# Antibody Fv substitutions against a Burkholderiales peptidase

The target is a Peptidase S24/S26A/S26B/S26C domain-containing protein from Burkholderiales.

Target sequence: MVFKHMEAVPMLNKYEGLNLPIVQACQNAANSVPVIDLKFAAKQFSNYQQADTFDHVVLPAHLHASEGYFVARVEGDSMNKRIPPGAWCLFHFNPQGTRNGKIVVVQHRRISDPELGGQYTIKRYKSEKHFGENGVVNSVIVLKPESTNDKHEAIVLSAEDADEMLVVAEFLTVI

Starting Fv, with each chain numbered sequentially: VH: EVQLVESGGGLIQPGGSLRLSCAASGLLVSKKYMHWVRQAPGKGLEWVSVLSDKGESNYADSVKGRFTISRNNSKNTLYLQMNSLRAEDTAIYYCAREKNFSFSSWGQGTLVTVSS VL: DIQMTQSPSSVSASVGDRVTITCRASQGIIVNLAWYQQKPGKAPQLLIYAASELESGVPPRFSGSGSGTDFTLTITSLQPEDFASYYCQQSFNTNRFTFGGGTKVEIK

Backbone model:
Amino acid sequence: MVFKHMEAVPMLNKYEGLNLPIVQACQNAANSVPVIDLKFAAKQFSNYQQADTFDHVVLPAHLHASEGYFVARVEGDSMNKRIPPGAWCLFHFNPQGTRNGKIVVVQHRRISDPELGGQYTIKRYKSEKHFGENGVVNSVIVLKPESTNDKHEAIVLSAEDADEMLVVAEFLTVI
Amino acid sequence: EVQLVESGGGLIQPGGSLRLSCAASGLLVSKKYMHWVRQAPGKGLEWVSVLSDKGESNYADSVKGRFTISRNNSKNTLYLQMNSLRAEDTAIYYCAREKNFSFSSWGQGTLVTVSS
Amino acid sequence: DIQMTQSPSSVSASVGDRVTITCRASQGIIVNLAWYQQKPGKAPQLLIYAASELESGVPPRFSGSGSGTDFTLTITSLQPEDFASYYCQQSFNTNRFTFGGGTKVEIK
Repeated sequence: MVFKHMEAVPMLNKYEGLNLPIVQACQNAANSVPVIDLKFAAKQFSNYQQADTFDHVVLPAHLHASEGYFVARVEGDSMNKRIPPGAWCLFHFNPQGTRNGKIVVVQHRRISDPELGGQYTIKRYKSEKHFGENGVVNSVIVLKPESTNDKHEAIVLSAEDADEMLVVAEFLTVI
Repeated sequence: EVQLVESGGGLIQPGGSLRLSCAASGLLVSKKYMHWVRQAPGKGLEWVSVLSDKGESNYADSVKGRFTISRNNSKNTLYLQMNSLRAEDTAIYYCAREKNFSFSSWGQGTLVTVSS
Repeated sequence: DIQMTQSPSSVSASVGDRVTITCRASQGIIVNLAWYQQKPGKAPQLLIYAASELESGVPPRFSGSGSGTDFTLTITSLQPEDFASYYCQQSFNTNRFTFGGGTKVEIK
């Protein structure tokens, strides 16, 4: 008979700060949504995750689960005027309606954002008109930080750059 | 209009080398993520390699160390240098342009046959 | 590598049928999934990117759905030109894309 022993383990909490019930997808719990780890998009972490399921979280009673909703942690401070660093947030895949004015998760080859990794960023999406010489109006997309830390710069995407991006999700709220 | 035209395929013995070319128009290969994808006869698609706009590369494990992706910006041409060829490298090789993390444009392909 | 398991491997169908093809990722890939159509002797063509976004010029009878690990391509009314092979592809690992094994849609 093998005696099981426990060694002291560094404090690693996959769901630190998520003070809501965690359930398995197969339980079909009411008002639950998947929990997704956006930080570990790189291939070197793919072999450490359970392949076939996501854990789910039961939302607070004032929020209502819907198709395409998920919960993810946002680390870093680029949006800290709206999203506290380390906060767990509710998102919607494939956002509906206009994107202008919304906080979105964007993936783009030329974005390097250590807060999310994997060429993802979370920013306020703005479609802006820029008047060029002779009053010509051009539309560009500006991905704006909302941070008390002024090191964060807006990302300006030309029409060609906008064809190279992927809007993955819309931020709905902090939970 | 994006056009990609592969060339340089042919019959080669095992252990041999070939260089594939992909001449591009309607885009600059220096400013896009460019890929090679292959398809063995009667089989599915297999990703082979990527070259970034900054000249960084990665490879499928099956070809790593034997294949080298590169480009010549003045000729707007992507290359795949294939060394130490094996029978399992027999395939149609496609050049593909990435847009929105997907292959929006493909060449017609060039056939590489590796046999004794 | 992220493995993409595609099913069925083939399906026999008639013009007008609804066809559903599934693709399962070995780990969560959010919405980083594309679908391609390939006719015999031709290069693949992009149908859908980001799991559900139709590529320009793709007929609306094609649709994609899913997120996370389970994805579906649906053709709501097969046409003669739709008899082809279909492939899914993940782009979550942005430096190492992978394809599903393919699904051949054949005339019944």

All structures here were modelled, so every effect on binding is a prediction rather than a measurement.

## Heavy N100T + F101Q with light I30P + N93Q

In CDR-H3, heavy Asn100 hydrogen-bonded to the backbone of target Asp163 and Met165, while Phe101 lay against target Gln107, His108, Arg109 and Leu166. Light Ile30 touched target Ile36, Phe93 and Val168; light Asn93 had no steady partner.

For predicted binding, this mutant was a step backward from the starting design. It could not be placed reliably on the target. Losing two hydrophobic side chains may have hurt, but no substitution was isolated.

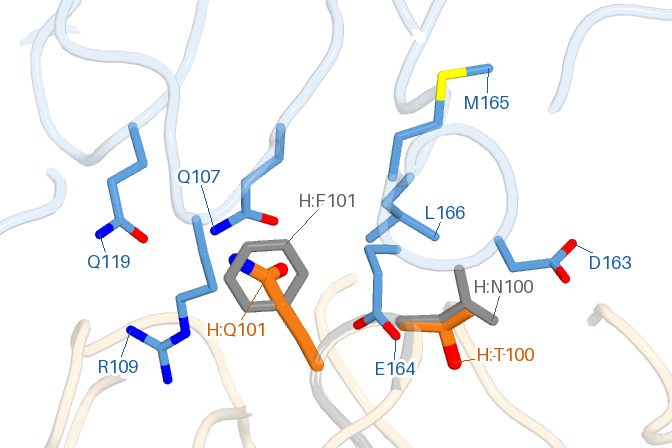
Heavy F101Q and N100T overlaid on the earlier pose near target Gln107, Arg109 and Asp163, with old side chains gray, new ones orange and target residues blue. Only one of the repeated predictions is pictured each time, with dashes for its possible hydrogen bonds; some don't hold up in repeat predictions, and the text doesn't count them.

## Light E53D

Light Glu53, in CDR-L2, had no steady target contact. Shortening it to aspartate strengthened predicted binding, and this mutant became the incumbent. Asp53 also lacked a steady partner, and light Tyr49 lost contact with target Leu166, so the contacts did not explain the gain.

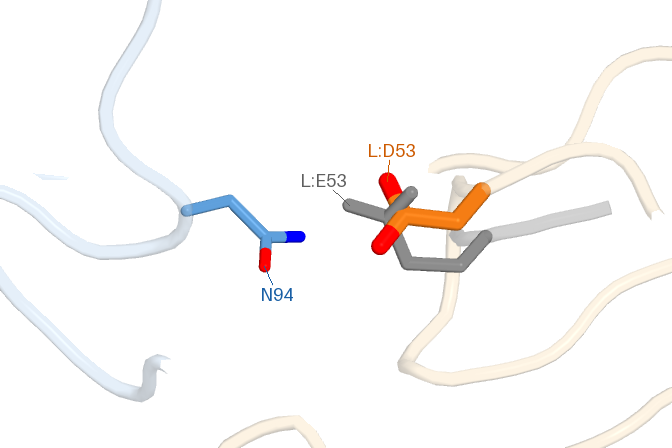
Light E53D near target Asn94.

## Heavy N100K + F101S with light I30L + N32Y

Heavy Asn100 and Phe101 still held the target backbone and the Gln107–Arg109 patch, respectively. In CDR-L1, light Ile30 touched target Phe93, and Asn32 hydrogen-bonded to target Gln107.

Set against the incumbent, this mutant was a much weaker predicted binder. No dependable binding mode emerged. Removing the Phe101 ring was one plausible cause among several.

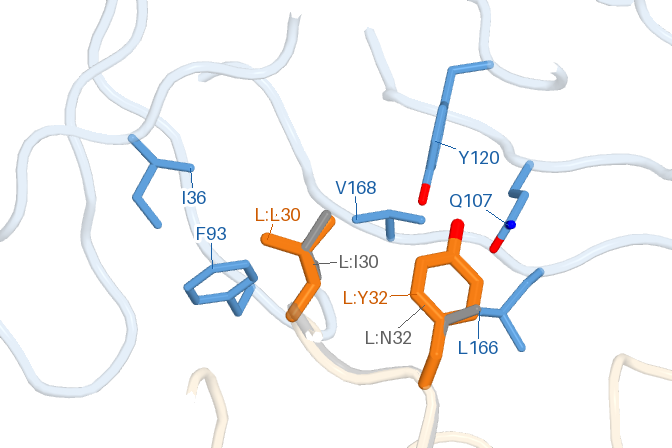
Light I30L and N32Y overlaid on the earlier pose near target Phe93, Gln107 and Tyr120.

## Light G28S

Light Gly28, in CDR-L1, only grazed target Gln50 and Phe54. Serine seemed not to matter for predicted binding and was not kept. It settled against target Phe54, a contact probably too small and peripheral to count.

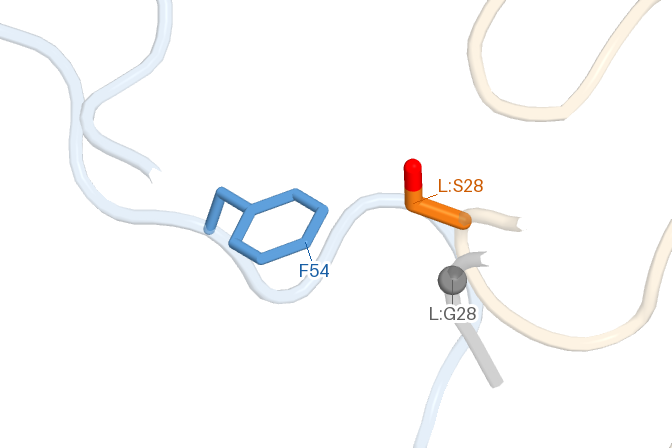
Light G28S beside target Phe54.

## Heavy Y33R

Heavy Tyr33, in CDR-H1, rested against target loop residue Arg109. The arginine mutant showed greatly reduced predicted binding. Its position on the target was uncertain; a positive side chain may have repelled Arg109 or competed for its salt-bridge partner, heavy Glu98.

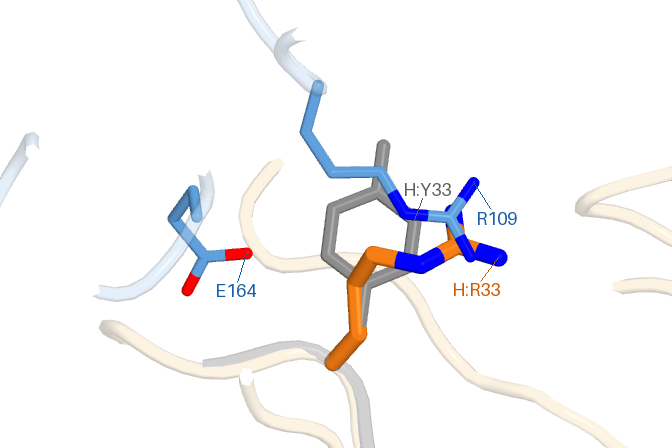
Heavy Y33R overlaid on the earlier pose near target Arg109 and Glu164.

## Light S52L

Light Ser52, in CDR-L2, brushed target Asn94. According to the prediction, S52L probably made no difference to binding, and the incumbent stayed. Leucine made the same faint contact, suggesting that its extra hydrophobic surface found nothing to bury against.

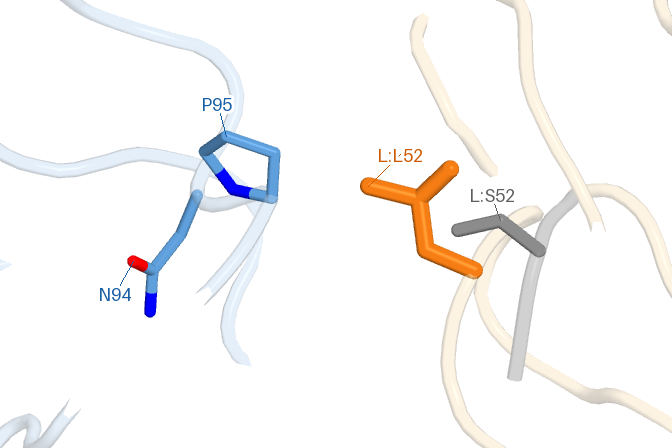
Light S52L near target Asn94 and Pro95.

## Heavy Y33W + E98S + F101H with light N32V

Heavy Tyr33, Glu98 and Phe101 all converged on target Arg109, with Glu98 supplying a salt bridge. Light Asn32 hydrogen-bonded to target Gln107.

In predicted binding, the mutant fell far behind the incumbent. The model found no convincing complex. Serine could not replace the charge pair, nor valine the side-chain hydrogen bond, although the individual costs remained unknown.

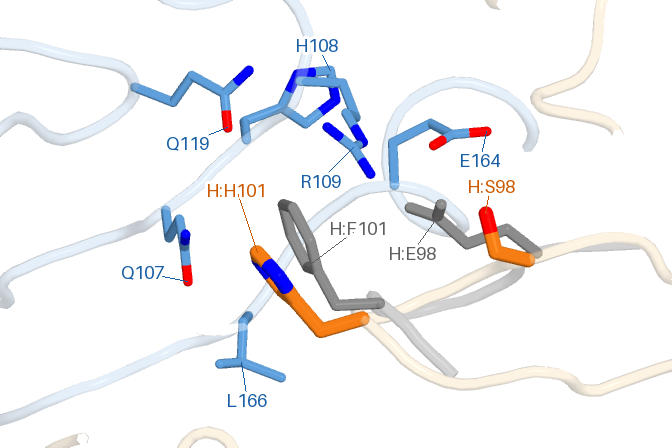
Heavy F101H and E98S overlaid on the earlier pose near target Gln107, Arg109 and Leu166.

## Heavy F101Y

Heavy Phe101 covered target Gln107, His108, Arg109 and Leu166. Adding a hydroxyl preserved predicted binding without displacing the incumbent.

Tyr101 kept these contacts except His108 and hydrogen-bonded to the backbone of target Arg109 and Glu164. Heavy Lys32 also gained a salt bridge to target Asp163. Burying polar groups costs their bonds to water, which may have offset the additions.

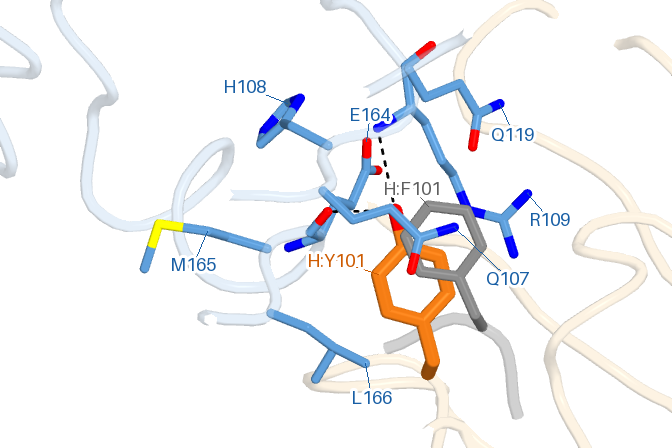
Heavy F101Y among target Gln107, Arg109, Glu164 and Leu166.

## Heavy Y33L

Heavy Tyr33 leaned on target Arg109. The leucine mutant was a roughly equivalent predicted binder and was not adopted. Leu33 touched target Arg109 and Glu164, while heavy Lys32 paired with target Asp163 and heavy Phe101 reached target Met165. Uncharged bulk apparently sufficed here, even without a ring.

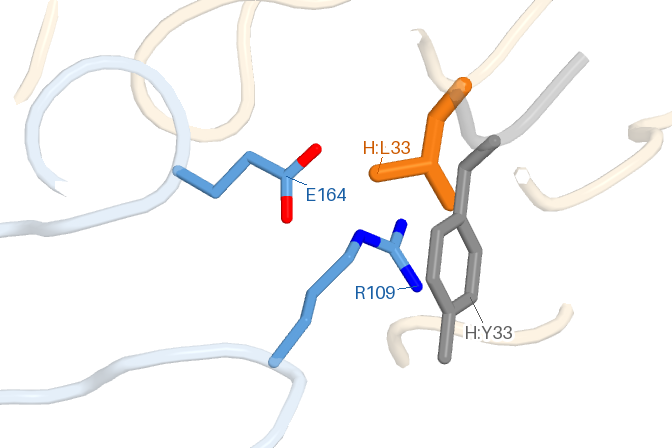
Heavy Y33L beside target Arg109 and Glu164.

## Light T94N

Light Thr94, in CDR-L3, hydrogen-bonded through its backbone to target Arg109. Asparagine seemed to have little bearing on predicted binding and was left out. Asn94 held no steady contact, implying that this bond contributed little.

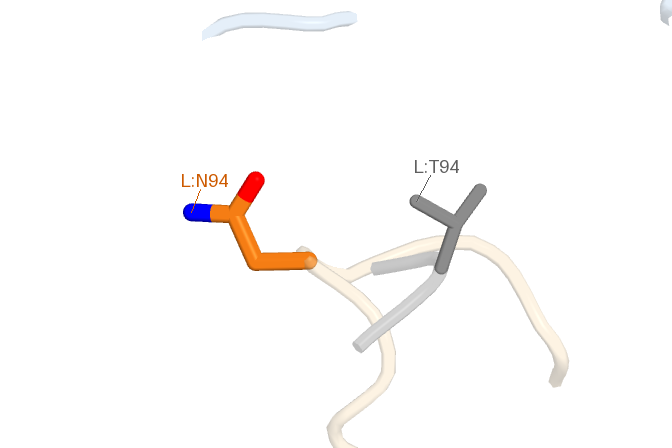
Light T94N with the old binder overlaid on the new pose and no target residue close enough to draw.

## Light N32E

Light Asn32 hydrogen-bonded to Gln107 on a target strand. The glutamate mutant showed sharply reduced predicted binding. It had no trustworthy placement. The likely problem was a negative charge buried near target Tyr120 and Leu166, where a neutral hydrogen-bonding group had fitted.

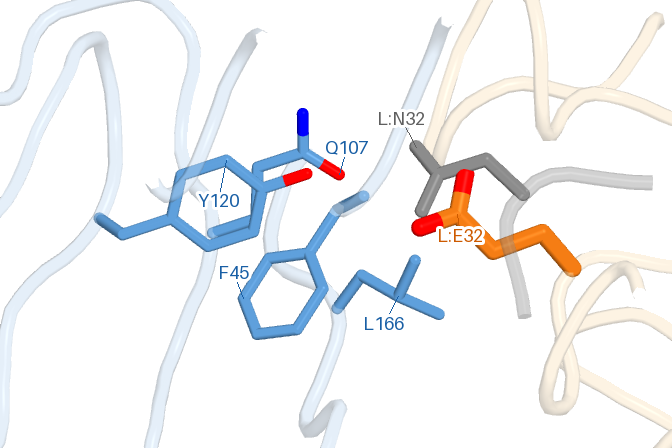
Light N32E near target Phe45, Gln107, Tyr120 and Leu166.

## Light I30M

In the incumbent, light Ile30 touched only target Phe93. I30M was predicted to improve binding greatly, and it joined E53D in the new incumbent.

Met30 contacted target Ile36, Leu38, Phe93 and Tyr120. Methionine is longer and more flexible than β-branched isoleucine, which probably let it reach further into this hydrophobic patch.

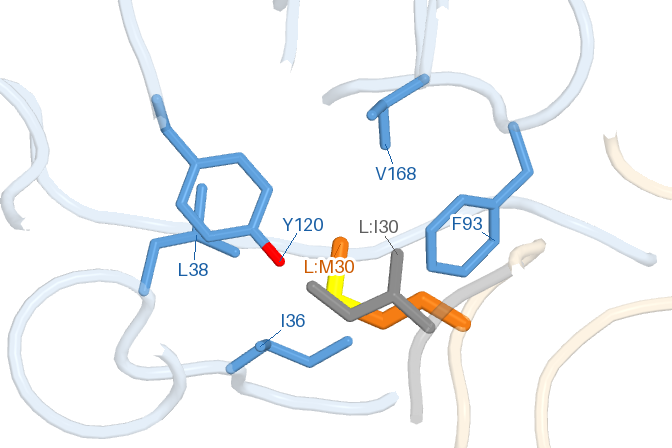
Light I30M among target Ile36, Leu38, Phe93, Tyr120 and Val168.

## Light T94P

Light Thr94 still made its backbone hydrogen bond to target Arg109. For predicted binding, proline was a step back from the incumbent. The bond survived, but heavy Asn100 no longer nestled against target Asp163. A stiffer CDR-L3 may have shifted the fit in this background.

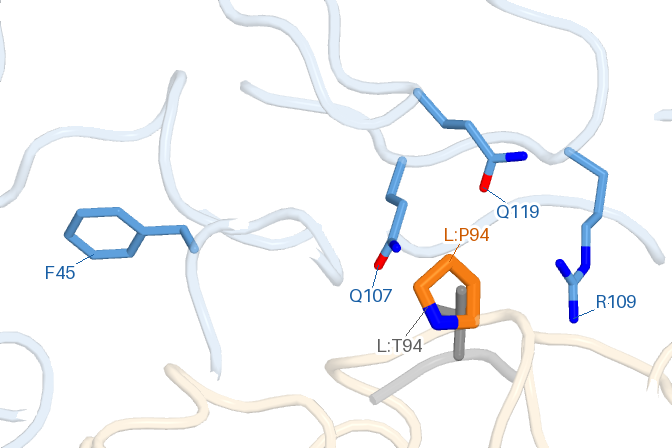
Light T94P near target Gln107, Arg109 and Gln119.

## Heavy E98L + N100S with light A50I + N95P

Heavy Glu98 formed the salt bridge to target Arg109, and heavy Asn100 bonded to the backbone of target Ala162, Asp163 and Met165. Light Ala50 sat against target Leu166, while light Asn95 skimmed target Arg109.

The consequence was much weaker predicted binding. The model could not settle on an arrangement. Losing the salt bridge or crowding Leu166 could each have contributed.

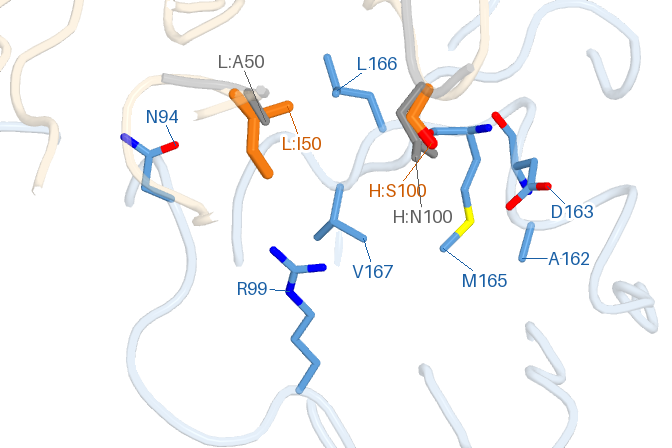
Heavy N100S and light A50I overlaid on the earlier pose near target Asp163, Met165 and Leu166.

## Heavy K32Y + N100A with light N32H + T94P

Heavy Lys32 formed salt bridges with Glu160 and Glu164 on a target helix, and heavy Asn100 bonded to the nearby target backbone. Light Asn32 bonded to target Gln107, and the light Thr94 backbone to target Arg109.

This mutant was a stronger predicted binder than the incumbent and replaced it, carrying all four substitutions forward.

Heavy Tyr32 hydrogen-bonded to target Glu160 and joined heavy Ala100 and Lys99 against target Glu164. Light His32 bonded to target Gln107 and Tyr120 and rested against the latter, while light Pro94 kept the backbone bond. Closer packing may have outweighed the lost polar contacts, but no single substitution could be credited. T94P had been unfavorable alone, so its partners either masked or changed its effect.

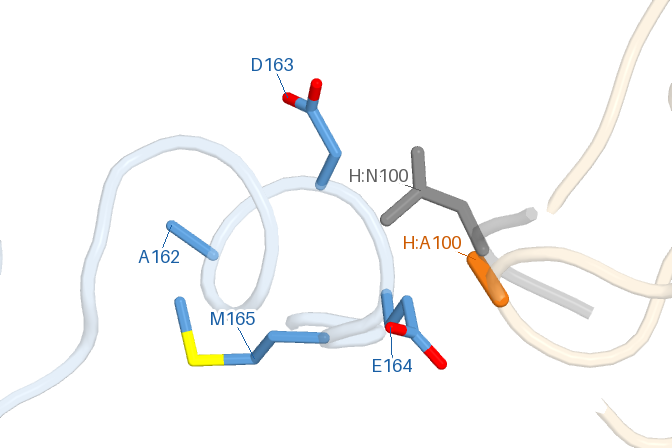
Heavy N100A beside target Ala162, Asp163, Glu164 and Met165.

## Heavy Y33R

In the new incumbent, heavy Tyr33 still lay against target Arg109. Arginine seemed to hurt predicted binding severely and was discarded. As before, the complex could not be modelled with confidence, consistent with repulsion between neighboring positive charges.

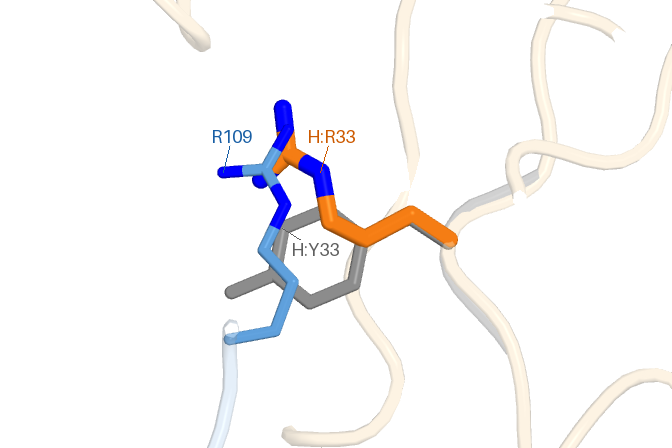
Heavy Y33R overlaid on the earlier pose beside target Arg109.

## The best design

The best design carried heavy K32Y + N100A and light I30M + N32H + E53D + T94P, and was predicted to bind far better than the start. Its confidently modelled interface included a salt bridge from light Asp53 to target Arg99, not seen when E53D was introduced.

Final sequence: VH: EVQLVESGGGLIQPGGSLRLSCAASGLLVSKYYMHWVRQAPGKGLEWVSVLSDKGESNYADSVKGRFTISRNNSKNTLYLQMNSLRAEDTAIYYCAREKAFSFSSWGQGTLVTVSS VL: DIQMTQSPSSVSASVGDRVTITCRASQGIMVHLAWYQQKPGKAPQLLIYAASDLESGVPPRFSGSGSGTDFTLTITSLQPEDFASYYCQQSFNPNRFTFGGGTKVEIK

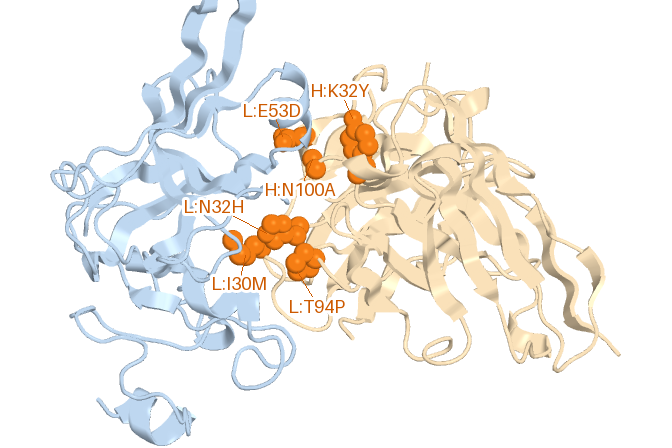
The final complex, with the target pale blue, the binder pale orange and side chains that differ from the start as orange spheres.

## What this target wants from a binder

The predictions favored a long, flexible hydrophobic side chain at light 30, with methionine reaching the patch around target Ile36, Phe93 and Tyr120. At light 32, they favored a neutral hydrogen-bonding residue, asparagine or histidine, facing target Gln107. Aspartate was preferred over glutamate at light 53.

Around target Arg109, the favored arrangement was glutamate at heavy 98, tyrosine or leucine at heavy 33, and phenylalanine or tyrosine at heavy 101. Glu98 was only ever replaced alongside other residues, so its importance remained an inference. The acidic target helix accepted tyrosine and alanine at heavy 32 and 100 as part of a combination, with heavy Lys31 and Lys99 supplying salt bridges.

The predictions argued against arginine at heavy 33, glutamate at light 32 and proline at light 94 on its own. Added bulk at light 28 or 52 brought no predicted benefit.